Q: What chemical problem does this site on bacterial pantoate–beta-alanine ligase (AMP-forming) pose for a binder?

A: Its strands and loops mix greasy side chains with charged ones and exposed backbone. A binder has to cover the nonpolar parts without burying polar groups unpaired. Nothing here has been made or assayed, so every structure and binding effect is a prediction.

Q: The target sequence is: MSSRNVYLSPEQRAQSTVLYRALQRAKALVESGERDARKIIAEMQQLIATASEAKIDYIEIVSTKDLQPIERLDGQVLIALAVYFGKARLIDNIILEISGAHVREIAALP

The starting design, a 64-residue minibinder, is: MLSLEEILEEFKEIATEMLQNGKKDKATINAFQRAYNYLMENGEDSEEGKKADRLYDIIISRIQ

The predicted pose of the binder on its target:
């Protein structure tokens, strides 16, 4: 999870784990065989809605080859979101590599 | 002089190099930063500027 040096209240900090949880939900869906980006985004939106302080800026799934939105997940995809807690804008992402039924999360670059 | 759309495409090309090939030498980061700065200064409210703003933070977070 990444932010631009903005202080969170204790309550907002507690709710900020929702970004990580939404990404883990997306990863689990892909691991179970889901490939429809709209369905994955909808599930992420539902989870984030449980955090009363959260206001979604964006949720996107793009191919890392050209950074364009992808409708059916395949190959290497970036799943990213940004969420406001008050004035704080928090950002998090994962990269998944999909090869048929195999799914791997790609670690951040060194 | 390139259009905002052309600058965004170059910005994306640099970003894909950084994501896929681990290219984070100083020249690459500077080119990435310059393209971002241009888009924010000249097209912050444009579709091109909004796309660059979304990608900038993601790319920076993954190379740091």
């Amino acid at each position: 999870m990444s932010s631009r040096n903005v202080y969170l209240s204790p309550e907002q900090r507690a709710q900020s784990t929702v970004l990580y949880r939404a990404l883990q939900r997306a990863k689990a869906l892909v691991e179970s065989g889901e490939r429809d980006a709209r369905k994955i985004i909808a599930e992420m939106q539902q989870l984030i809605a449980t955090a009363s302080e959260a206001k979604i800026d964006y949720i996107e799934i793009v191919s890392t080859k050209d950074l364009q939105p992808i409708e059916r997940l395949d190959g290497q995809v970036l799943i990213a979101l940004a969420v406001y807690f008050g004035k704080a804008r928090l950002i998090d992402n994962i990269i998944l590599e999909i090869s048929g039924a195999h799914v791997r999360e790609i670690a951040a670059l060194p | 002089m390139l259009s905002l759309e052309e600058i965004l495409e170059e910005f994306k090309e640099i970003a894909t190099e950084m994501l896929q090939n681990g290219k984070k030498d100083k020249a690459t980061i500077n080119a990435f930063q310059r393209a971002y700065n241009y888009l924010m200064e000249n097209g912050e409210d444009s579709e091109e500027g909004k796309k660059a703003d979304r990608l900038y933070d993601i790319i920076i977070s993954r190379i740091q």

How do they meet?

A: The binder's helix 1 lies against the target loop around Thr64 and Leu67, while helix 3 crosses the strands bearing Tyr58, Glu60 and Asn93. Each trial puts one mutation into the best binder so far, the incumbent, and is judged against it.

Q: The first trial changes threonine 16 to tyrosine. In helix 1, the threonine rests against target Leu67. What happens?

A: Predicted binding is reduced. No reliable bound arrangement emerges, so there are no new contacts to interpret. The ring may be too large for the space. The starting design stays.

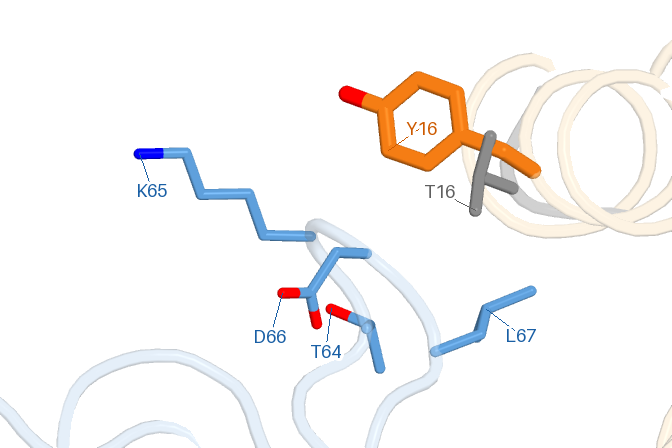
Threonine 16 to tyrosine near target Thr64 and Leu67, with the old side chain gray, the new one orange and target residues blue. Each close-up shows one of several predicted models, with close polar atoms joined by dashes; the description keeps to bonds found in a majority of the models.

Q: What about arginine 54 to phenylalanine, in helix 3? The arginine lies against target Tyr58 and Glu60 and forms a salt bridge with the latter.

A: The predicted effect is positive, and this becomes the incumbent. Phe54 touches both residues and also reaches Val62. Elsewhere, binder Leu19 meets target Leu109 and binder Asp57 hydrogen-bonds to Tyr58, though helix 1 loses some contact with Leu67. Covering nonpolar surface is probably worth more here than the ion pair.

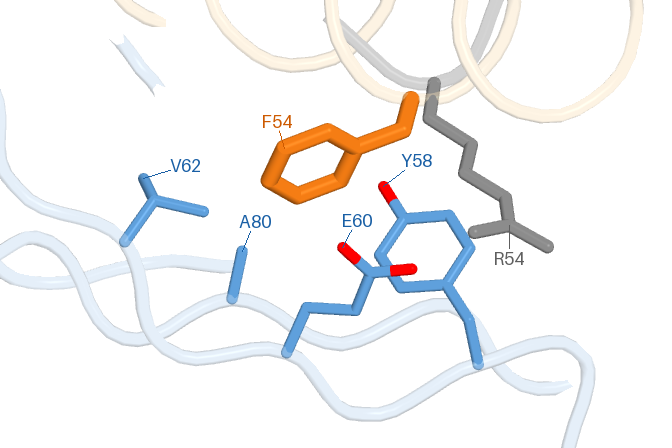
Arginine 54 to phenylalanine, with target Tyr58, Glu60 and Val62.

Q: On the same helix, Asp57 pairs with target Arg4 and Arg89, hydrogen-bonds to Tyr58, and touches Tyr58 and Ile91. How does aspartate 57 to glutamate fare?

A: It reduces predicted binding. Glu57 keeps Arg89 and Ile91 but loses Arg4 and Tyr58. The charge is the same, so the extra carbon probably moves the carboxylate out of register.

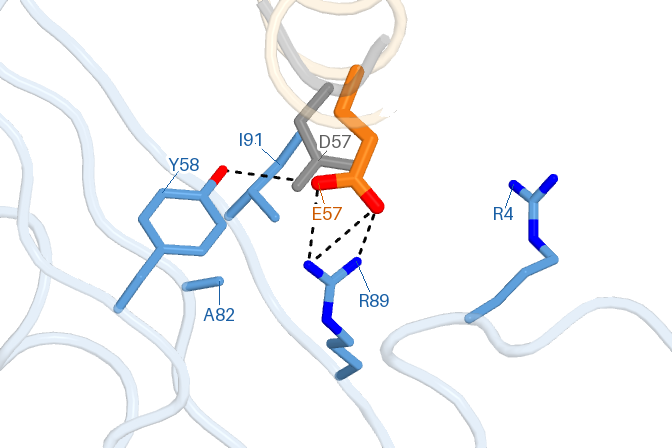
Aspartate 57 to glutamate, with target Arg4, Tyr58, Arg89 and Ile91.

Q: In the incumbent, Thr16 only grazes the target loop from Thr64 to Leu67. What does threonine 16 to valine do?

A: Predicted binding is improved, so Val16 joins Phe54 in the incumbent. It settles against target Asp66 and Leu67, although binder Asp57 loses its salt bridge to Arg4. Valine has threonine's shape with a methyl replacing the hydroxyl, which likely suits the neighboring leucine.

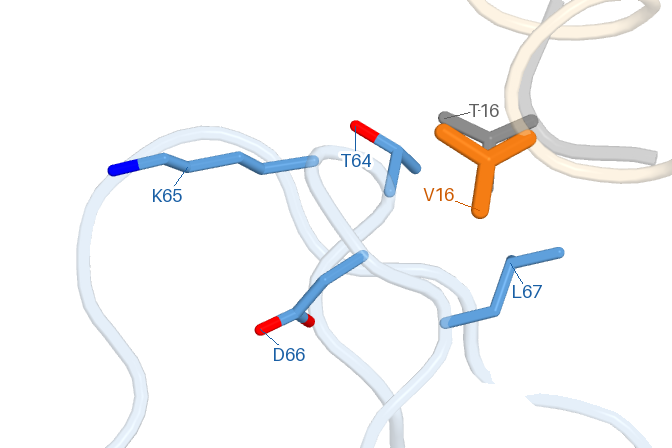
Threonine 16 to valine, beside target Asp66 and Leu67.

Q: Phe54 covers target Tyr58, Glu60 and Val62. With Val16 present, what comes of the reversal, phenylalanine 54 to arginine?

A: The predicted effect is strongly negative. The Glu60 salt bridge returns, but Val62 is released, and binder Asp57 loses its hydrogen bond to Tyr58. Again, the ring seems to offer more than the charge.

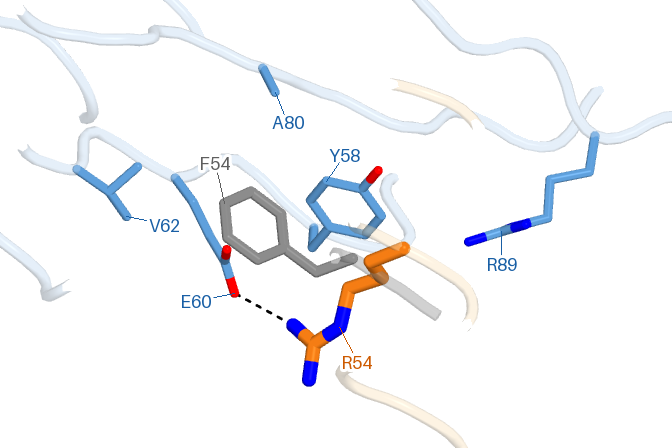
Phenylalanine 54 to arginine, with target Tyr58, Glu60 and Val62.

Q: Near the end of helix 3, Arg62 touches target Ile95 and hydrogen-bonds to Asn93 and the Ala107 backbone. What follows from arginine 62 to asparagine?

A: Predicted binding is reduced. Asn62 merely brushes target Leu78, Asn93 and Ile95. It can form hydrogen bonds, but appears too short to make the ones arginine does.

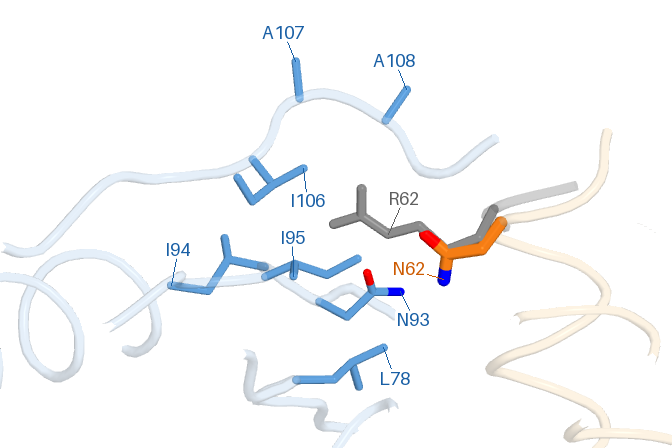
Arginine 62 to asparagine, near target Asn93, Ile95 and Ala107.

Q: In helix 1, Leu19 sits against target Thr64, Leu67 and Leu109. What is the result of leucine 19 to glutamate?

A: A large reduction in predicted binding. Glu19 retains only Leu67, while binder Gln20 loses a hydrogen bond to Thr64 and binder Arg62 its bond to Ala107. A carboxylate is costly to strip of water, and these leucines presumably give it nothing in return.

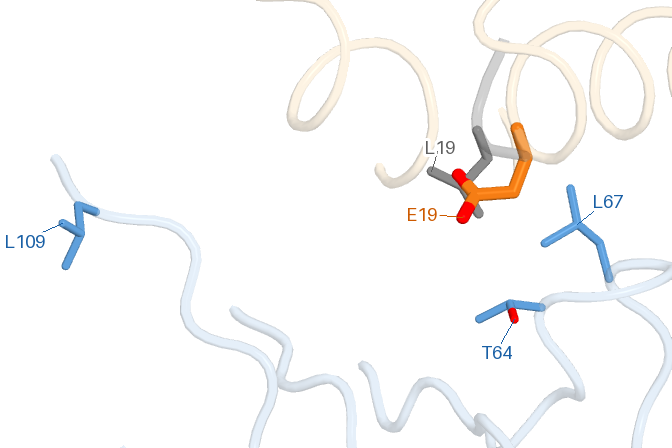
Leucine 19 to glutamate, with target Thr64, Leu67 and Leu109.

Q: And phenylalanine 54 to lysine, replacing the ring that lies on target Tyr58, Glu60 and Val62?

A: Predicted binding is sharply reduced. Lys54 touches Tyr58 and pairs with Glu60 but misses Val62. The binder shifts on the target, and its Leu19 leaves Leu67 and Leu109. Like arginine, lysine seems unable to replace a broad nonpolar face.

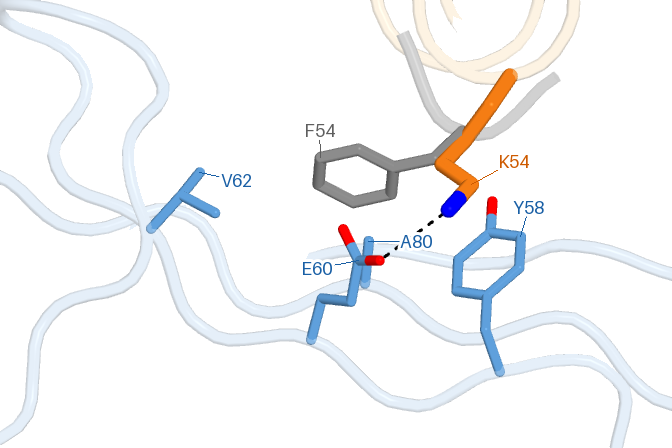
Phenylalanine 54 to lysine, with target Tyr58, Glu60 and Val62.

Q: Ile58, in the binder's helix 3, contacts target Leu78. What does isoleucine 58 to methionine bring?

A: A strongly negative predicted effect. Met58 still touches Leu78, and binder Arg62 even gains a hydrogen bond to the target's Ile106 backbone. The contacts do not explain this result.

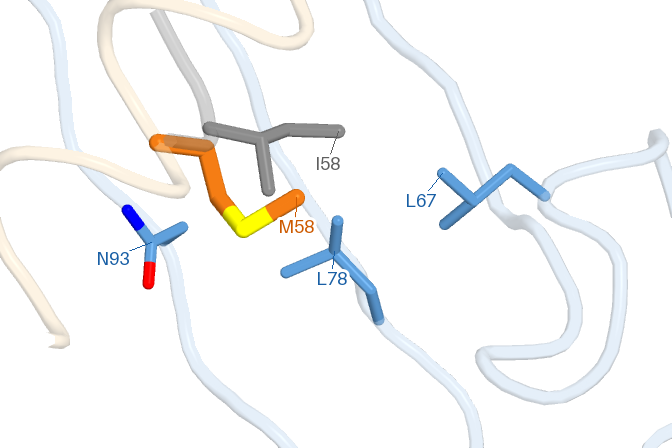
Isoleucine 58 to methionine, near target Leu67, Leu78 and Asn93.

Q: Val16 rests on target Asp66 and Leu67. How does valine 16 to arginine compare?

A: Predicted binding is greatly reduced. Arg16 skims Thr64, Lys65 and Leu67 without pairing with Asp66, and binder Leu19 loses Leu67. A long, charged side chain probably cannot nestle where valine does.

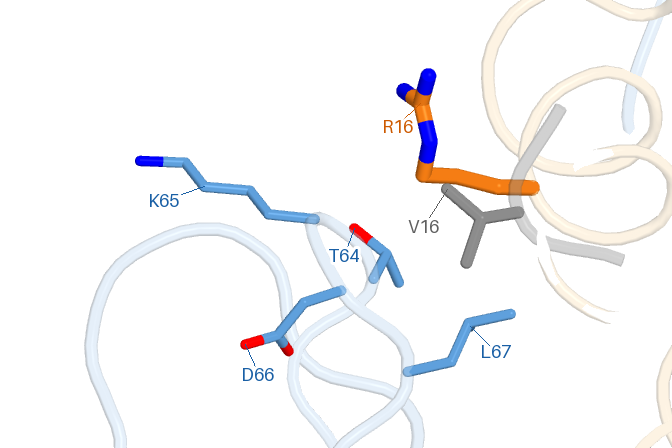
Valine 16 to arginine, beside the target loop from Thr64 to Leu67.

Q: Next is arginine 62 to phenylalanine. The arginine touches target Ile95 and bonds to Asn93 and the Ala107 backbone. What is predicted?

A: The predicted effect is negative. Phe62 lies against target Leu78, Asn93 and Ile95, but its ring cannot make those hydrogen bonds. Together with the asparagine result, this suggests that the position needs both reach and a hydrogen-bond donor.

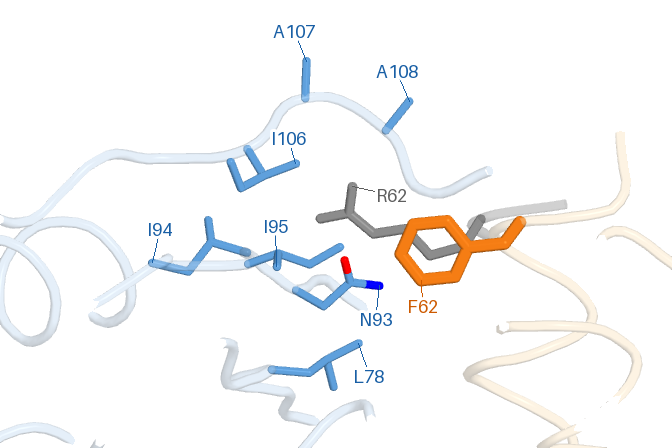
Arginine 62 to phenylalanine, with target Leu78, Asn93, Ile95 and Ala107.

Q: What about valine 16 to asparagine, at the binder's contact with target Asp66 and Leu67?

A: Predicted binding is reduced by a wide margin. Asn16 hydrogen-bonds to the target's Lys65 backbone but gives up valine's packing. Small size alone is apparently not enough, and the side chain should also be nonpolar.

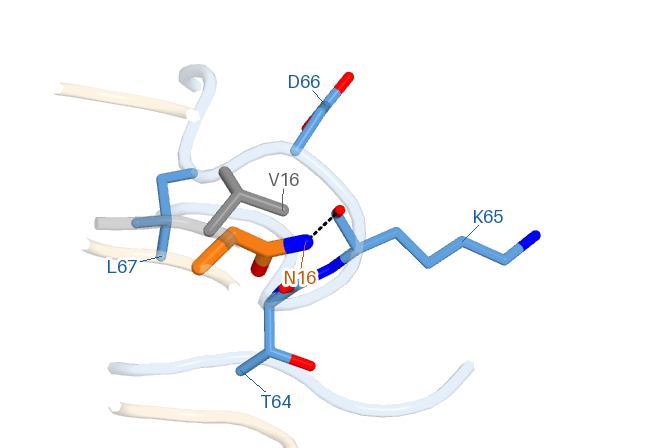
Valine 16 to asparagine, near target Lys65, Asp66 and Leu67.

Q: Where Leu19 meets target Thr64, Leu67 and Leu109, what does leucine 19 to methionine change?

A: Predicted binding is essentially unchanged, and the incumbent keeps leucine. Met19 holds both target leucines, though it loses Thr64, as does a hydrogen bond from binder Gln20. Set beside glutamate, this suggests that greasy character matters more here than exact shape.

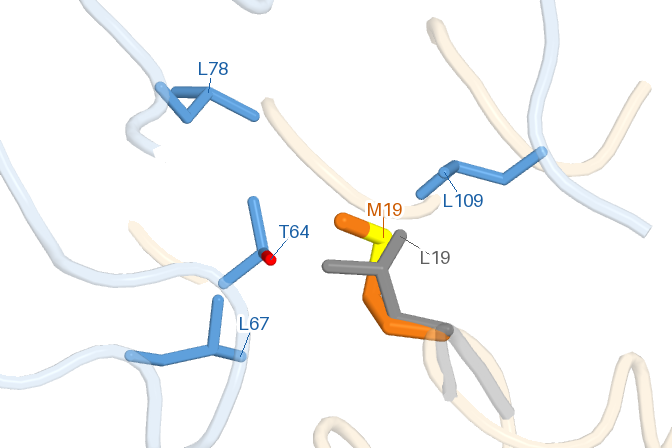
Leucine 19 to methionine, with target Thr64, Leu67 and Leu109.

Q: Asp57 touches target Tyr58 and Ile91, hydrogen-bonding to Tyr58 and pairing with Arg89. How does aspartate 57 to methionine turn out?

A: The predicted effect is markedly negative. Met57 keeps only Ile91, and binder Phe54 trades Val62 for Ala80. Glutamate loses the Tyr58 bond and methionine loses the salt bridge as well, so both charge and short length likely matter.

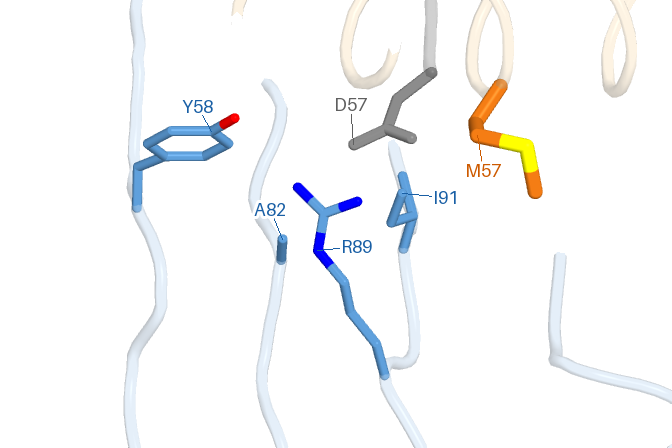
Aspartate 57 to methionine, with target Tyr58, Arg89 and Ile91.

Q: Starting from the valine that contacts target Asp66 and Leu67, what does valine 16 to tyrosine give?

A: Greatly reduced predicted binding. Tyr16 makes only glancing contact with Thr64 and Lys65, and binder Gln20 loses a hydrogen bond to Thr64. As in the first trial, the ring is probably too bulky.

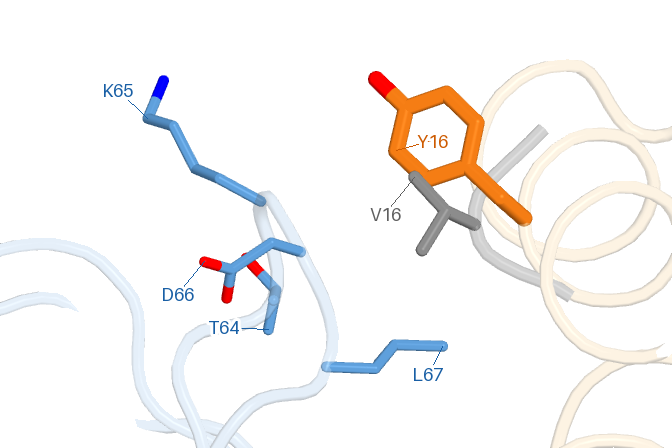
Valine 16 to tyrosine, beside the target loop from Thr64 to Leu67.

Q: Earlier in helix 1, Lys12 hardly reaches target Asp66 and Gln68. What about lysine 12 to arginine?

A: Predicted binding is improved, and Arg12 enters the incumbent alongside Val16 and Phe54. It hydrogen-bonds to the Asp66 backbone and lies against Leu67 and Gln68. The charge is unchanged, so the gain plausibly comes from arginine's longer reach and flat, donor-rich tip.

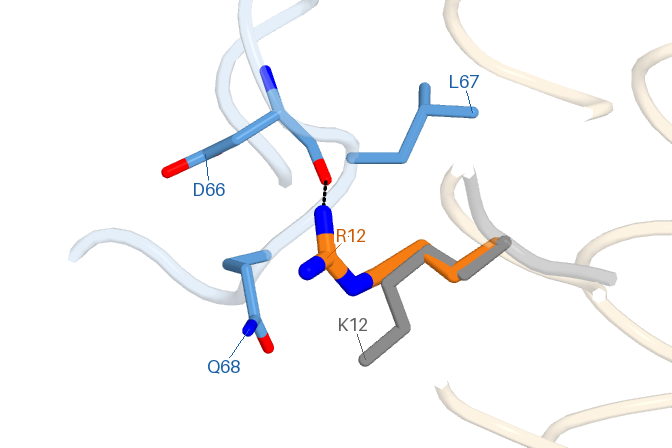
Lysine 12 to arginine, with target Asp66, Leu67 and Gln68.

Q: Lys24, in a binder loop, has no lasting contact with the target. What does lysine 24 to arginine do?

A: The predicted effect is about neutral, so lysine stays. Arg24 hydrogen-bonds to the backbone of Pro110, and binder Gln20 gains a bond to target Gln76. Pro110 ends the target chain, where an exposed bond may be worth little.

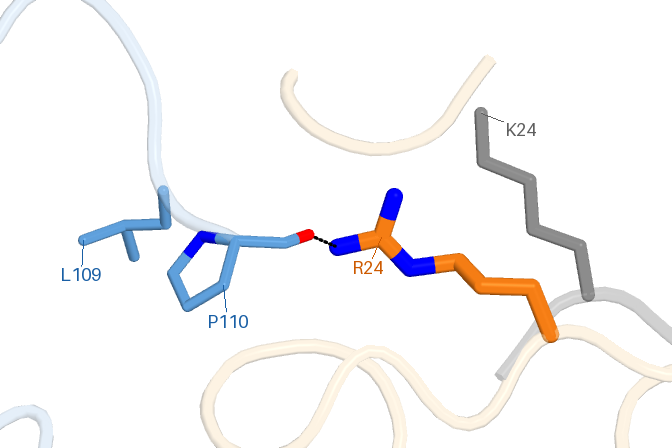
Lysine 24 to arginine, near target Leu109 and Pro110.

Q: And isoleucine 58 to glutamine, where the binder touches target Leu78?

A: Predicted binding is much the same, and the incumbent stands. Gln58 keeps Leu78 and adds hydrogen bonds to target Tyr58 and Asn93, while binder Arg12 loses its bond to the Asp66 backbone. Those new bonds may just repay the cost of burying an amide. Why methionine fares so much worse remains unclear.

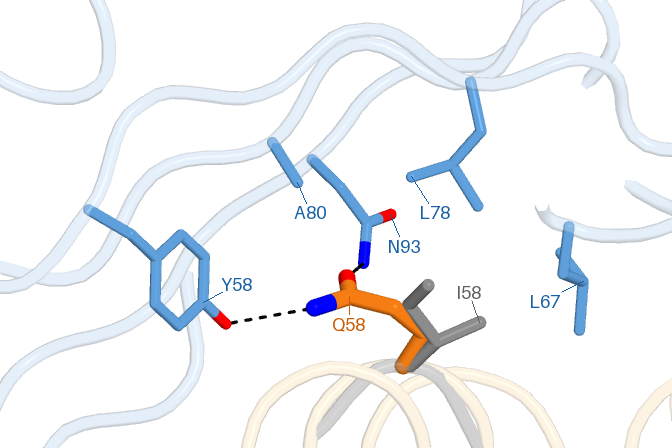
Isoleucine 58 to glutamine, with target Tyr58, Leu78 and Asn93.

Q: Which design is best overall?

A: The one combining lysine 12 to arginine, threonine 16 to valine and arginine 54 to phenylalanine. Its predicted binding is greatly improved over the start, and its interface is modelled with confidence.

Its sequence is: MLSLEEILEEFREIAVEMLQNGKKDKATINAFQRAYNYLMENGEDSEEGKKADFLYDIIISRIQ

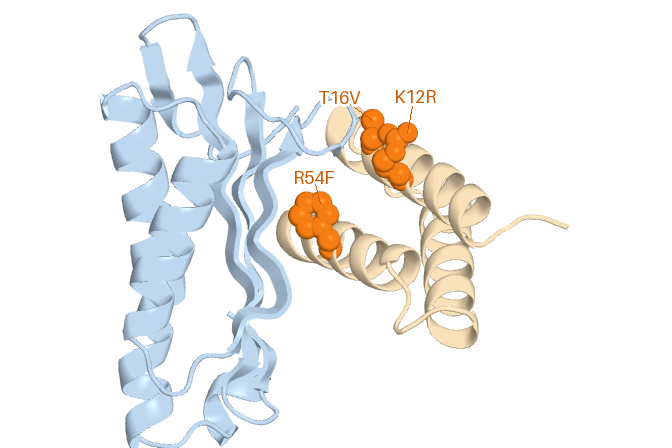
The whole final complex, with the target pale blue, the binder pale orange and side chains that differ from the start as orange spheres.

Q: What does this target want from a binder?

A: On helix 1, the predictions favor arginine at 12 to reach the target's Asp66 backbone, a compact nonpolar valine at 16 against Leu67, and leucine or methionine at 19 to span Leu67 and Leu109.

On helix 3, they favor phenylalanine at 54 over target Tyr58, Glu60 and Val62, aspartate at 57 for Tyr58 and Arg89, isoleucine or glutamine at 58 against Leu78, and arginine at 62 for Asn93 and the Ala107 backbone. Binder Gln20, Leu55 and Ser61 also contact the target, but are never varied.

The predictions argue against bulky or polar side chains at 16, an acid at 19, a positive charge at 54, a longer or uncharged residue at 57, methionine at 58, and anything at 62 that gives up arginine's hydrogen bonds.